A binder at this site has to satisfy the backbone hydrogen bonds of an exposed strand while covering a neighbouring helix that mixes nonpolar, polar and charged side chains. The target is a bacterial tRNA nuclease CdiA C-terminal domain-containing protein, possibly just one domain of it.

Target sequence: MSKKYEVVVKTDLIDSPHDHEMTAAVILAHHFKTNVIFLRPERKKTPDIEANGTKWEVKSPKGDGRKTIDNNLRTARKQSHNIVIDLRRAKLHQKKAEARIRYYLASGPHDIKRLKIITKARKIIDIL

Starting minibinder, 77 residues: MSEEEIEELASRDSEIPLEGMSEEELAKLVIRLVKAAIRQLEEEGRPVDVYIRVVIEEDEEDDPYYVIKIIILERRR

Backbone model:
């Protein structure tokens, strides 16, 4: 065995991860080749996961408009400087969603440090 | 896998090797195990923490395979 890494869920959580969140965690673990740990909410605004020494907020938009992308980025920034946008459930065409994300980042000041996209083909794109 | 099997596995130290499973299928199975573990803890009030670990093993030949490990630890204060 040349590599082992894990996704960890601790059941003292009040809420279990949703199906799509667990899938995203497995995809990220493959990408990073590292452990992914679901974080327990402590207060109002706790990032969803820790991966590769970094705490990430994962958003999985379902809508089809530019407003959906903007709203998800705005809310995710409140939780973490490191954001994953999981497009697997988005109705918006992937290339349009990617373009809107890049436009958002270019259009004004923001505090986003890292941004990754999970594509509908389950691949990772590094935006930042 | 039946709900009875899920509940049995979630109640004790267990190891579930899986082959040929997509990430989505794996995630659904893990969530079933997590929910079963939470339900049992709430109903029985056992002083334990249950960890569900999805071990991803890759070799040089590419295809990953998964092992779900269920670990029950006495709760400490």
């Amino acid at each position: 065995m040349s590599k082992k890494y894990e996704v960890v869920v601790k059941t003292d959580l009040i809420d279990s991860p949703h199906d799509h969140e667990m899938t995203a965690a497995v995809i990220l673990a493959h990408h990073f080749k590292t452990n992914v740990i679901f974080l327990r909410p402590e207060r109002k605004k706790t990032p969803d996961i820790e991966a590769n020494g970094t705490k990430w907020e994962v958003k999985s938009p379902k809508g089809d408009g530019r407003k959906t992308i903007d709203n998800n980025l705005r809310t995710a920034r409140k939780q973490s400087h490191n954001i994953v946008i999981d497009l697997r459930r988005a109705k918006l065409h992937q290339k349009k969603a990617e373009a809107r994300i890049r436009y958002y980042l270019a259009s004004g000041p923001h505090d986003i440090k890292r941004l990754k996209i999970i594509t509908k083909a389950r691949k990772i794109i590094d935006i930042l | 896998m039946s709900e009875e099997e899920i509940e049995e596995l979630a109640s004790r130290d267990s190891e579930i090797p899986l082959e040929g499973m997509s990430e989505e299928e794996l995630a659904k199975l893990v969530i079933r195990l997590v929910k079963a573990a939470i339900r049992q803890l709430e109903e029985e009030g056992r002083p334990v923490d249950v960890y569900i670990r999805v071990v991803i093993e890759e070799d040089e030949e590419d295809d990953p395979y998964y092992v779900i490990k269920i670990i029950i630890l006495e709760r400490r204060r």

All structures and binding outcomes here are computed, not measured. Each mutant is compared with the parent sequence, the best binder design up to that point.

## Mutant 1

Q: Ile31, in the binder's second helix, rests against target Pro17, His18, Asp19 and Met22. What does changing isoleucine 31 to valine do?

A: The mutant outperforms the start in silico and becomes the parent sequence. Val31 only grazes those residues and Ser16, while binder Glu58 and Tyr66 lose hydrogen bonds to target His30. A smaller side chain may let the helix settle, but the contacts do not explain the gain.

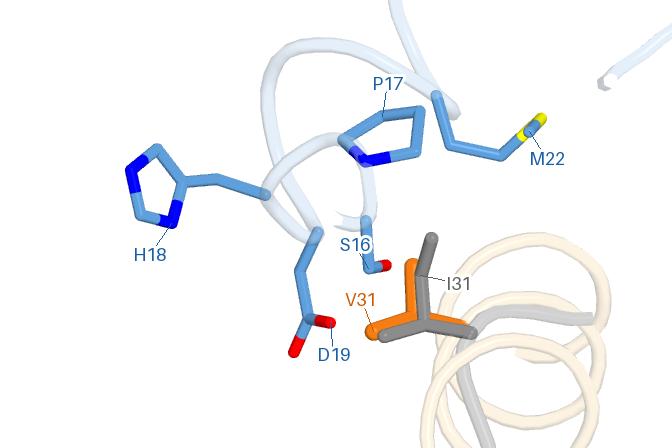
Isoleucine 31 to valine beside target Ser16 through Asp19 and Met22, with the old side chain gray, the new one orange and target residues blue. Each close-up shows one of several predicted models, with close polar atoms joined by dashes; the discussion ignores those that don't recur across predictions.

## Mutant 2

Q: On that helix, Glu24 forms a salt bridge with target Arg122, and Ala27 touches target Met22 and Thr23. How does glutamate 24 to leucine fare alongside alanine 27 to isoleucine?

A: The pair underperforms badly in silico. No reliable complex is predicted. Lost charge pairing or crowding could be responsible, but the substitutions cannot be judged separately.

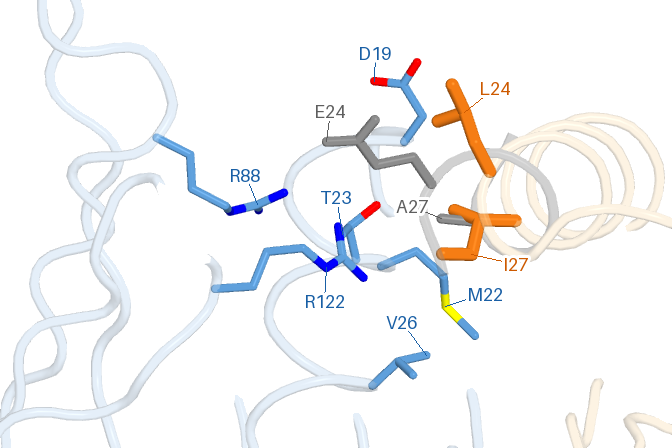
Glutamate 24 to leucine and alanine 27 to isoleucine, near target Met22, Thr23 and Arg122.

## Mutant 3

Q: Glu58, on the binder's second strand, pairs its backbone with target Lys3, hydrogen-bonds to Tyr5 and forms a salt bridge with Lys33. What follows from glutamate 58 to glutamine?

A: In silico, it underperforms by a wide margin, and the binder's placement becomes uncertain. Glutamine has a similar shape but no charge, suggesting that the salt bridge matters.

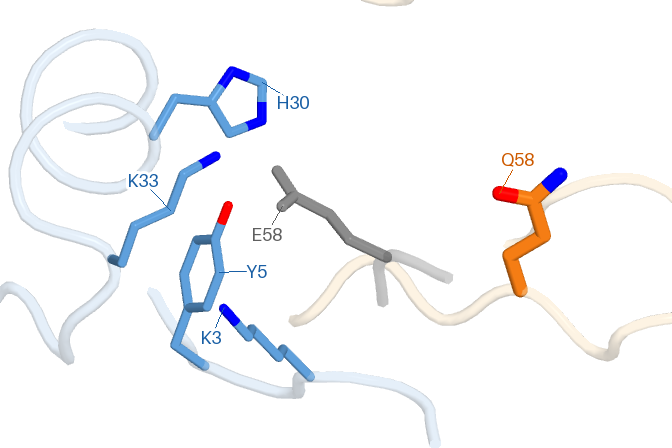
Glutamate 58 to glutamine, overlaid on the parent's pose, with target Lys3, Tyr5, His30 and Lys33.

## Mutant 4

Q: The binder's helical Glu23 lies against target Val26, hydrogen-bonds to His30 and pairs with Arg122. What about glutamate 23 to proline?

A: This substitution greatly underperforms in silico, leaving no trustworthy binding arrangement. Proline removes the carboxylate and constrains the backbone, and either could hurt.

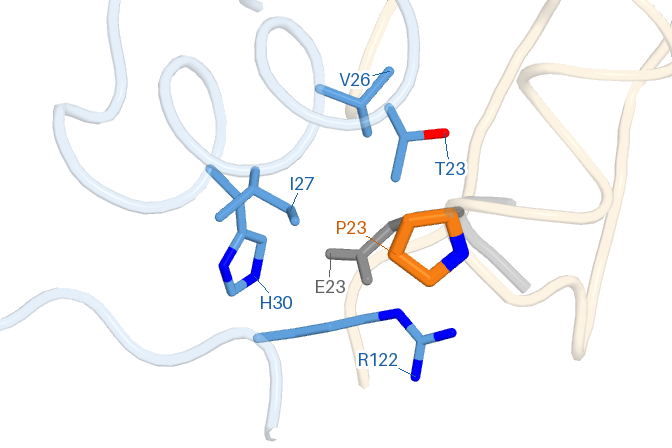
Glutamate 23 to proline, near target Val26, His30 and Arg122.

## Mutant 5

Q: Binder Val31 lightly contacts target Ser16 through Asp19 and Met22. How does valine 31 to alanine compare?

A: It underperforms the parent sequence severely in silico. The binder has no dependable position. Alanine probably leaves this patch underfilled, making valine's intermediate size the best fit tried.

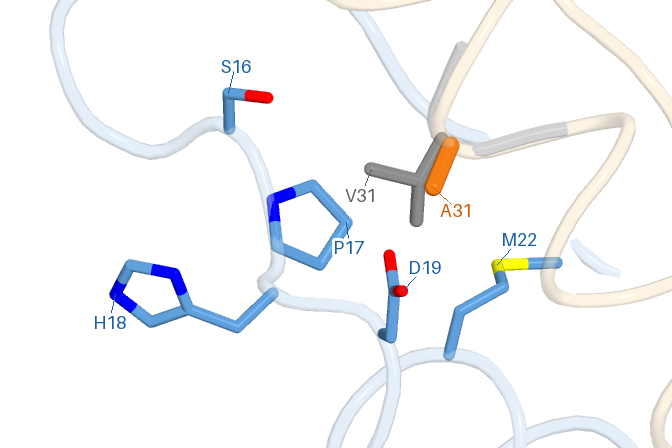
Valine 31 to alanine, facing target Pro17, Asp19 and Met22.

## Mutant 6

Q: Arg75, in the binder's tail, makes no lasting target contact. What is the effect of arginine 75 to tyrosine?

A: The mutant underperforms in silico. Tyr75 makes no lasting contact either, so the interface offers no explanation.

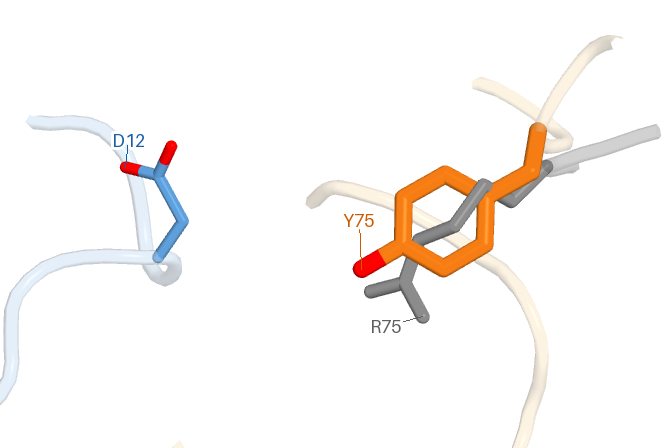
Arginine 75 to tyrosine, with target Asp12.

## Mutant 7

Q: Along the binder helix, Ala27 meets target Met22 and Thr23, and Ile38 meets target Thr11 and Ser16. What happens with alanine 27 to tryptophan plus isoleucine 38 to histidine?

A: Together they underperform heavily in silico, yielding no convincing complex. Tryptophan may be too bulky, or histidine may pack poorly.

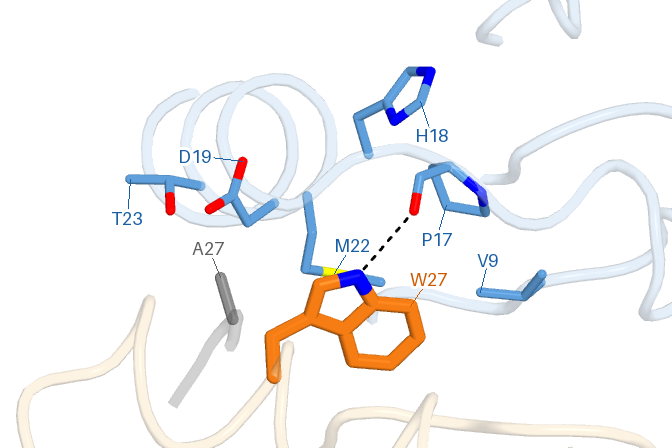
Alanine 27 to tryptophan, near target Asp19, Met22 and Thr23.

## Mutant 8

Q: Binder Glu23 contacts target Val26, His30 and Arg122. How does glutamate 23 to alanine fare?

A: It underperforms sharply in silico, and the binder cannot be placed reliably. Because alanine suits helices, losing glutamate's interactions is the likelier cause shared with the proline mutant.

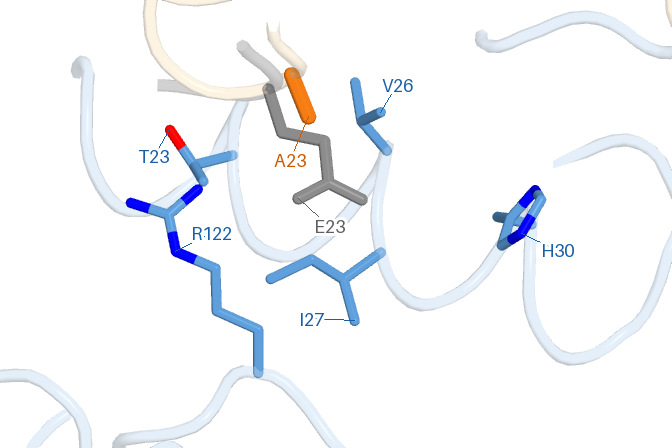
Glutamate 23 to alanine, beside target Val26, His30 and Arg122.

## Mutant 9

Q: Val34, on the binder helix, sits against target Val9 and Ser16. What does valine 34 to serine do?

A: Serine underperforms valine in silico. It hydrogen-bonds to target Ser16 but gives up Val9. That nonpolar contact seems worth more than the new bond and the contacts gained elsewhere.

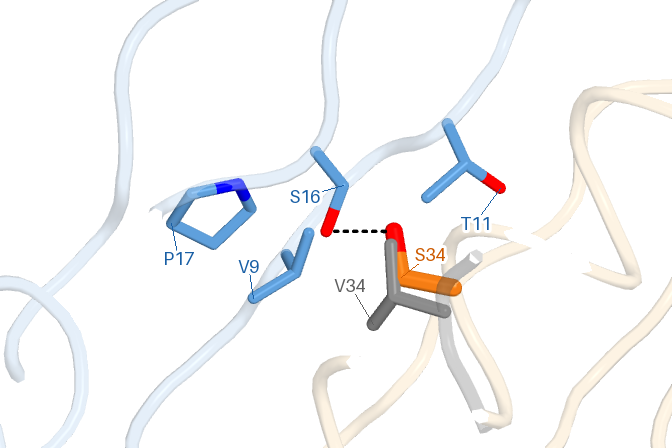
Valine 34 to serine, with target Val9 and Ser16.

## Mutant 10

Q: On the binder strand, Glu57 touches target Lys4, while Glu58 engages target Lys3, Tyr5 and Lys33. What comes of glutamate 57 to valine with glutamate 58 to aspartate?

A: This pair outperforms in silico, and both substitutions enter the parent sequence. Val57 still touches target Lys4. Asp58 keeps the earlier bonds, packs against target Tyr5 and adds a hydrogen bond to His30. Valine's preference for strands or the shorter acid's fit may help, but neither is tested alone.

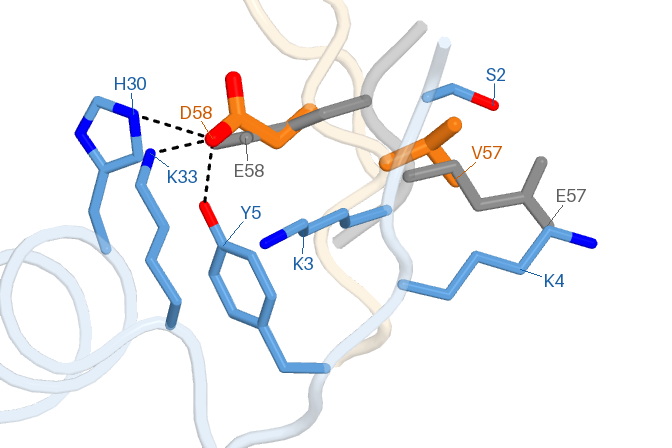
Glutamate 57 to valine and glutamate 58 to aspartate, near target Lys4, Tyr5, His30 and Lys33.

## Mutant 11

Q: Arg76, in the binder's tail, has no consistent target partner. What about arginine 76 to lysine?

A: The mutant roughly matches the parent sequence in silico and is not kept. Lys76 also lacks a partner, so this charge-preserving swap probably matters little.

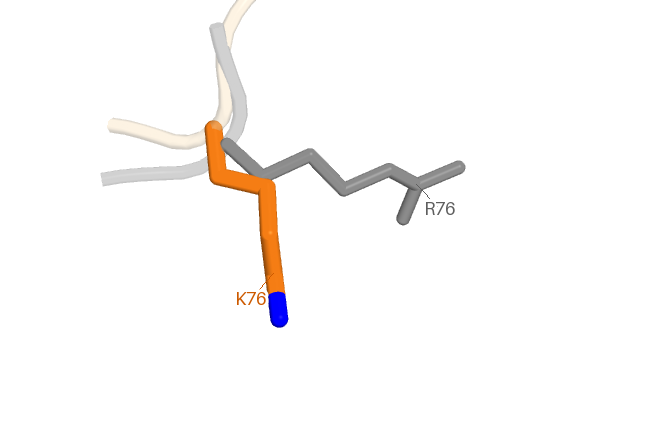
Arginine 76 to lysine, with no target residue close enough to draw.

## Mutant 12

Q: The binder's helical Lys28 brushes target Asp19, and its strand residue Arg53 touches target Val8 and forms a salt bridge with Glu6. How do lysine 28 to tyrosine and arginine 53 to alanine fare together?

A: They greatly underperform in silico. Tyr28 still brushes target Asp19, while Ala53 only skims target Glu6, Val7 and Val8. Losing arginine's contacts may be costly even though binder Lys69 now pairs with target Glu6, but tyrosine could also contribute.

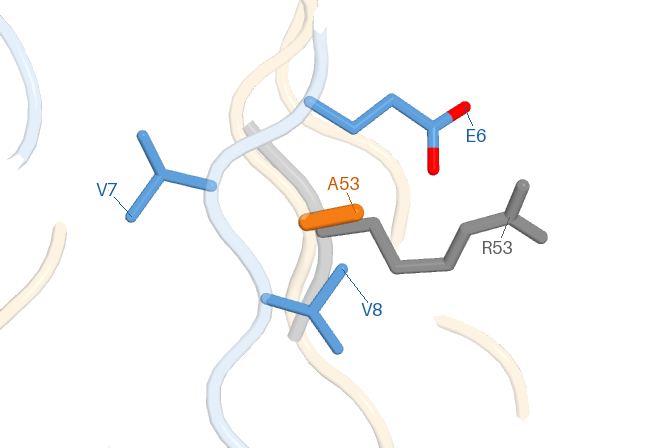
Arginine 53 to alanine, opposite target Glu6, Val7 and Val8.

## Mutant 13

Q: Binder Val34 touches target Val9 and Ser16. What follows from valine 34 to phenylalanine?

A: In silico, the mutant underperforms severely. The ring additionally reaches target Lys10, Thr11 and Pro17, but binder Lys35 and Ile38 lose target Ser16. Its bulk may prop the helix away.

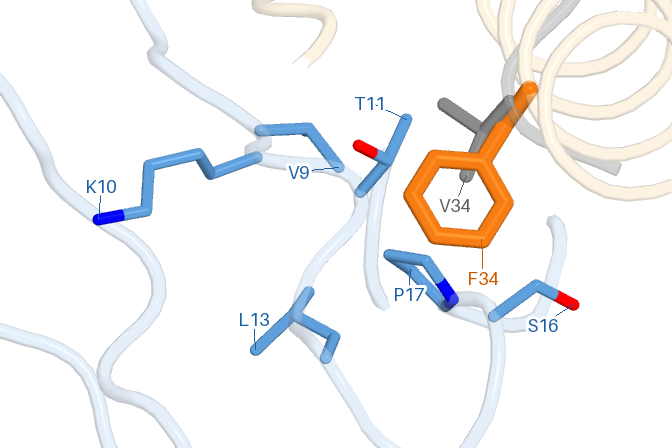
Valine 34 to phenylalanine, among target Val9, Lys10, Thr11, Ser16 and Pro17.

## Mutant 14

Q: Binder Ala27 lies against target Met22 and Thr23. What does alanine 27 to serine do?

A: It outperforms in silico and becomes the parent sequence. Ser27 keeps both contacts and hydrogen-bonds to the side chain and backbone of target Thr23. The hydroxyl likely helps by adding polar bonds with little bulk.

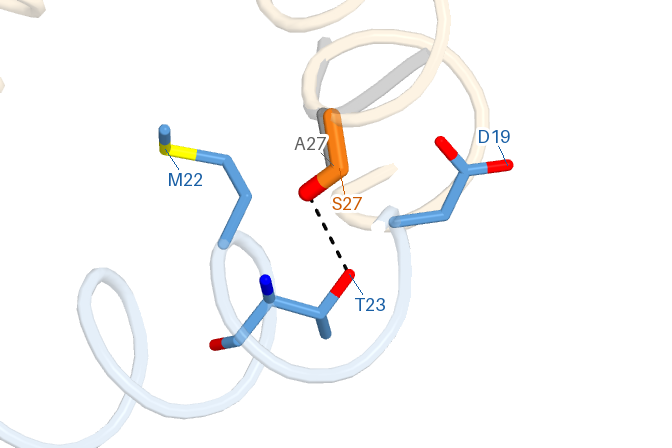
Alanine 27 to serine, beside target Asp19, Met22 and Thr23.

## Mutant 15

Q: Ile52, on the binder strand, pairs its backbone with target Val9. How does isoleucine 52 to valine compare?

A: The shorter residue underperforms in silico. Backbone pairing survives, but binder Ile38 loses target Ser16, perhaps because isoleucine at 52 helps support the helix.

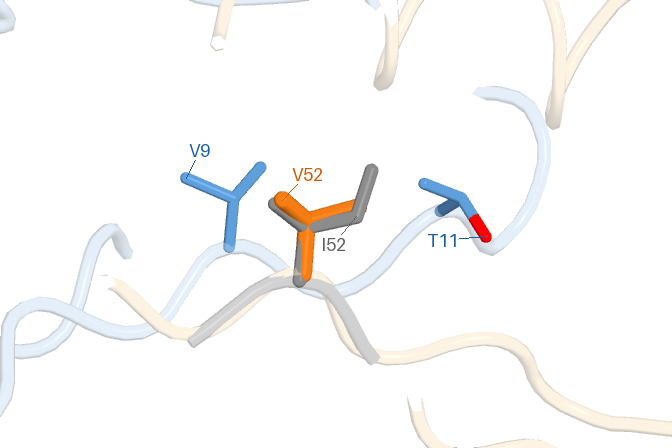
Isoleucine 52 to valine, near target Val9 and Thr11.

## Mutant 16

Q: Binder strand residue Val50 touches target Thr11 and bonds to it through the backbone, while binder loop residue Glu60 grazes target Met1. What about valine 50 to isoleucine with glutamate 60 to serine?

A: The combination underperforms in silico. Ile50 retains valine's interactions, and Ser60 has no persistent partner. These small differences do not reveal the cause.

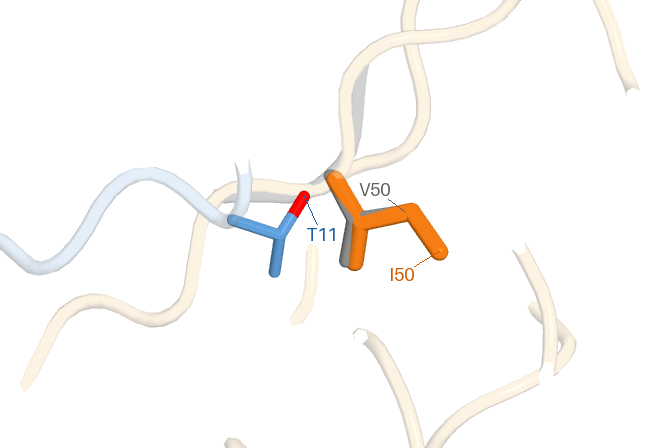
Valine 50 to isoleucine, beside target Thr11.

## Mutant 17

Q: With Ser27 in the binder, its Val34 still meets target Val9 and Ser16. How does valine 34 to phenylalanine fare in this background?

A: Again it underperforms by a large margin in silico. Phe34 makes the same broader contacts, while binder Ile38 loses target Ser16 and binder Ser27 shifts its packing from target Thr23 to Asp19. This also suggests a displaced helix.

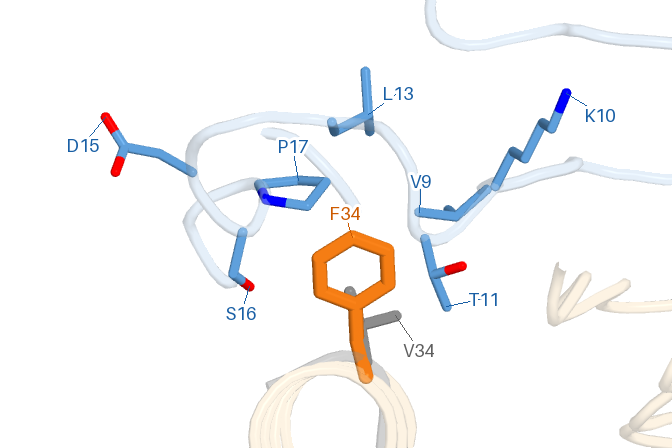
Valine 34 to phenylalanine, with target Val9, Thr11, Asp15, Ser16 and Pro17.

## Mutant 18

Q: Binder Glu60 makes only glancing contact with target Met1. What is the effect of glutamate 60 to aspartate?

A: Performance is about level in silico, so the parent sequence stays. Asp60 has no stable target contact, suggesting that touching Met1 contributes little.

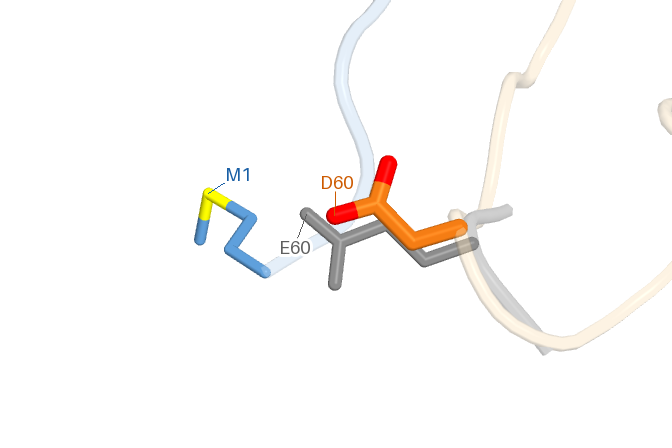
Glutamate 60 to aspartate, near target Met1.

## Mutant 19

Q: Ile56, on the binder strand, pairs its backbone with target Tyr5 and nestles against Tyr5 and Val26. What does isoleucine 56 to aspartate do?

A: The mutant underperforms drastically in silico, with no credible docking arrangement. A charge is probably costly against this nonpolar patch, and aspartate also suits strands poorly.

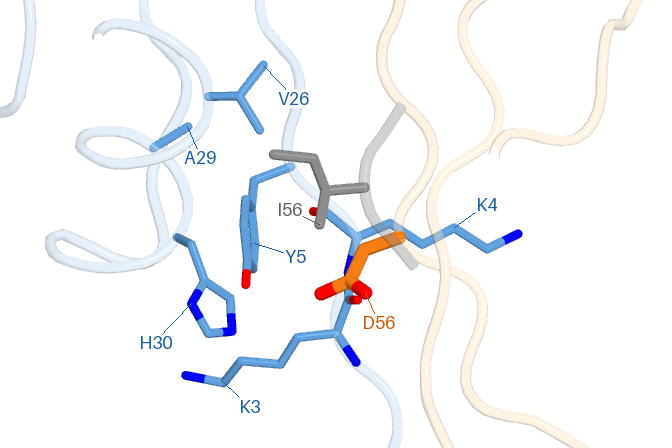
Isoleucine 56 to aspartate, overlaid on the parent's pose, with target Tyr5, Val26, Ala29 and His30.

## What the predictions favor

The best design is mutant 14, which far outperforms the start in silico and has a confidently predicted interface. It carries alanine 27 to serine, isoleucine 31 to valine, glutamate 57 to valine and glutamate 58 to aspartate.

Final sequence: MSEEEIEELASRDSEIPLEGMSEEELSKLVVRLVKAAIRQLEEEGRPVDVYIRVVIVDDEEDDPYYVIKIIILERRR

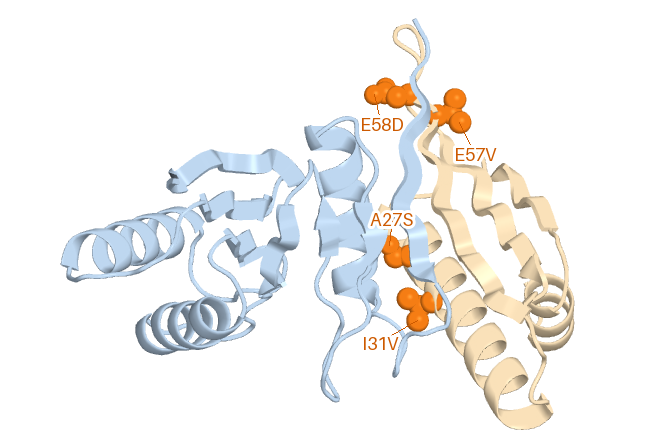
The final complex, with the target pale blue, the binder pale orange and side chains that differ from the start as orange spheres.

The predictions favor a binder strand, positions 50 to 58, paired with the target backbone from Thr11 to Lys3. They prefer isoleucine at 52, a nonpolar side chain at 56 against target Tyr5 and Val26, and an acid at 58 for target Lys33. Arginine at 53 and valine at 50 and 57 look suitable, though the evidence comes from paired substitutions.

On the binder helix, they favor glutamate at 23 near target Arg122, a small hydroxyl at 27 for target Thr23, and valine at 31 and 34. They argue against removing the charge at 23 or 58, placing an acid at 56, shrinking either helical valine, or putting a bulky side chain at 34 and possibly at 27.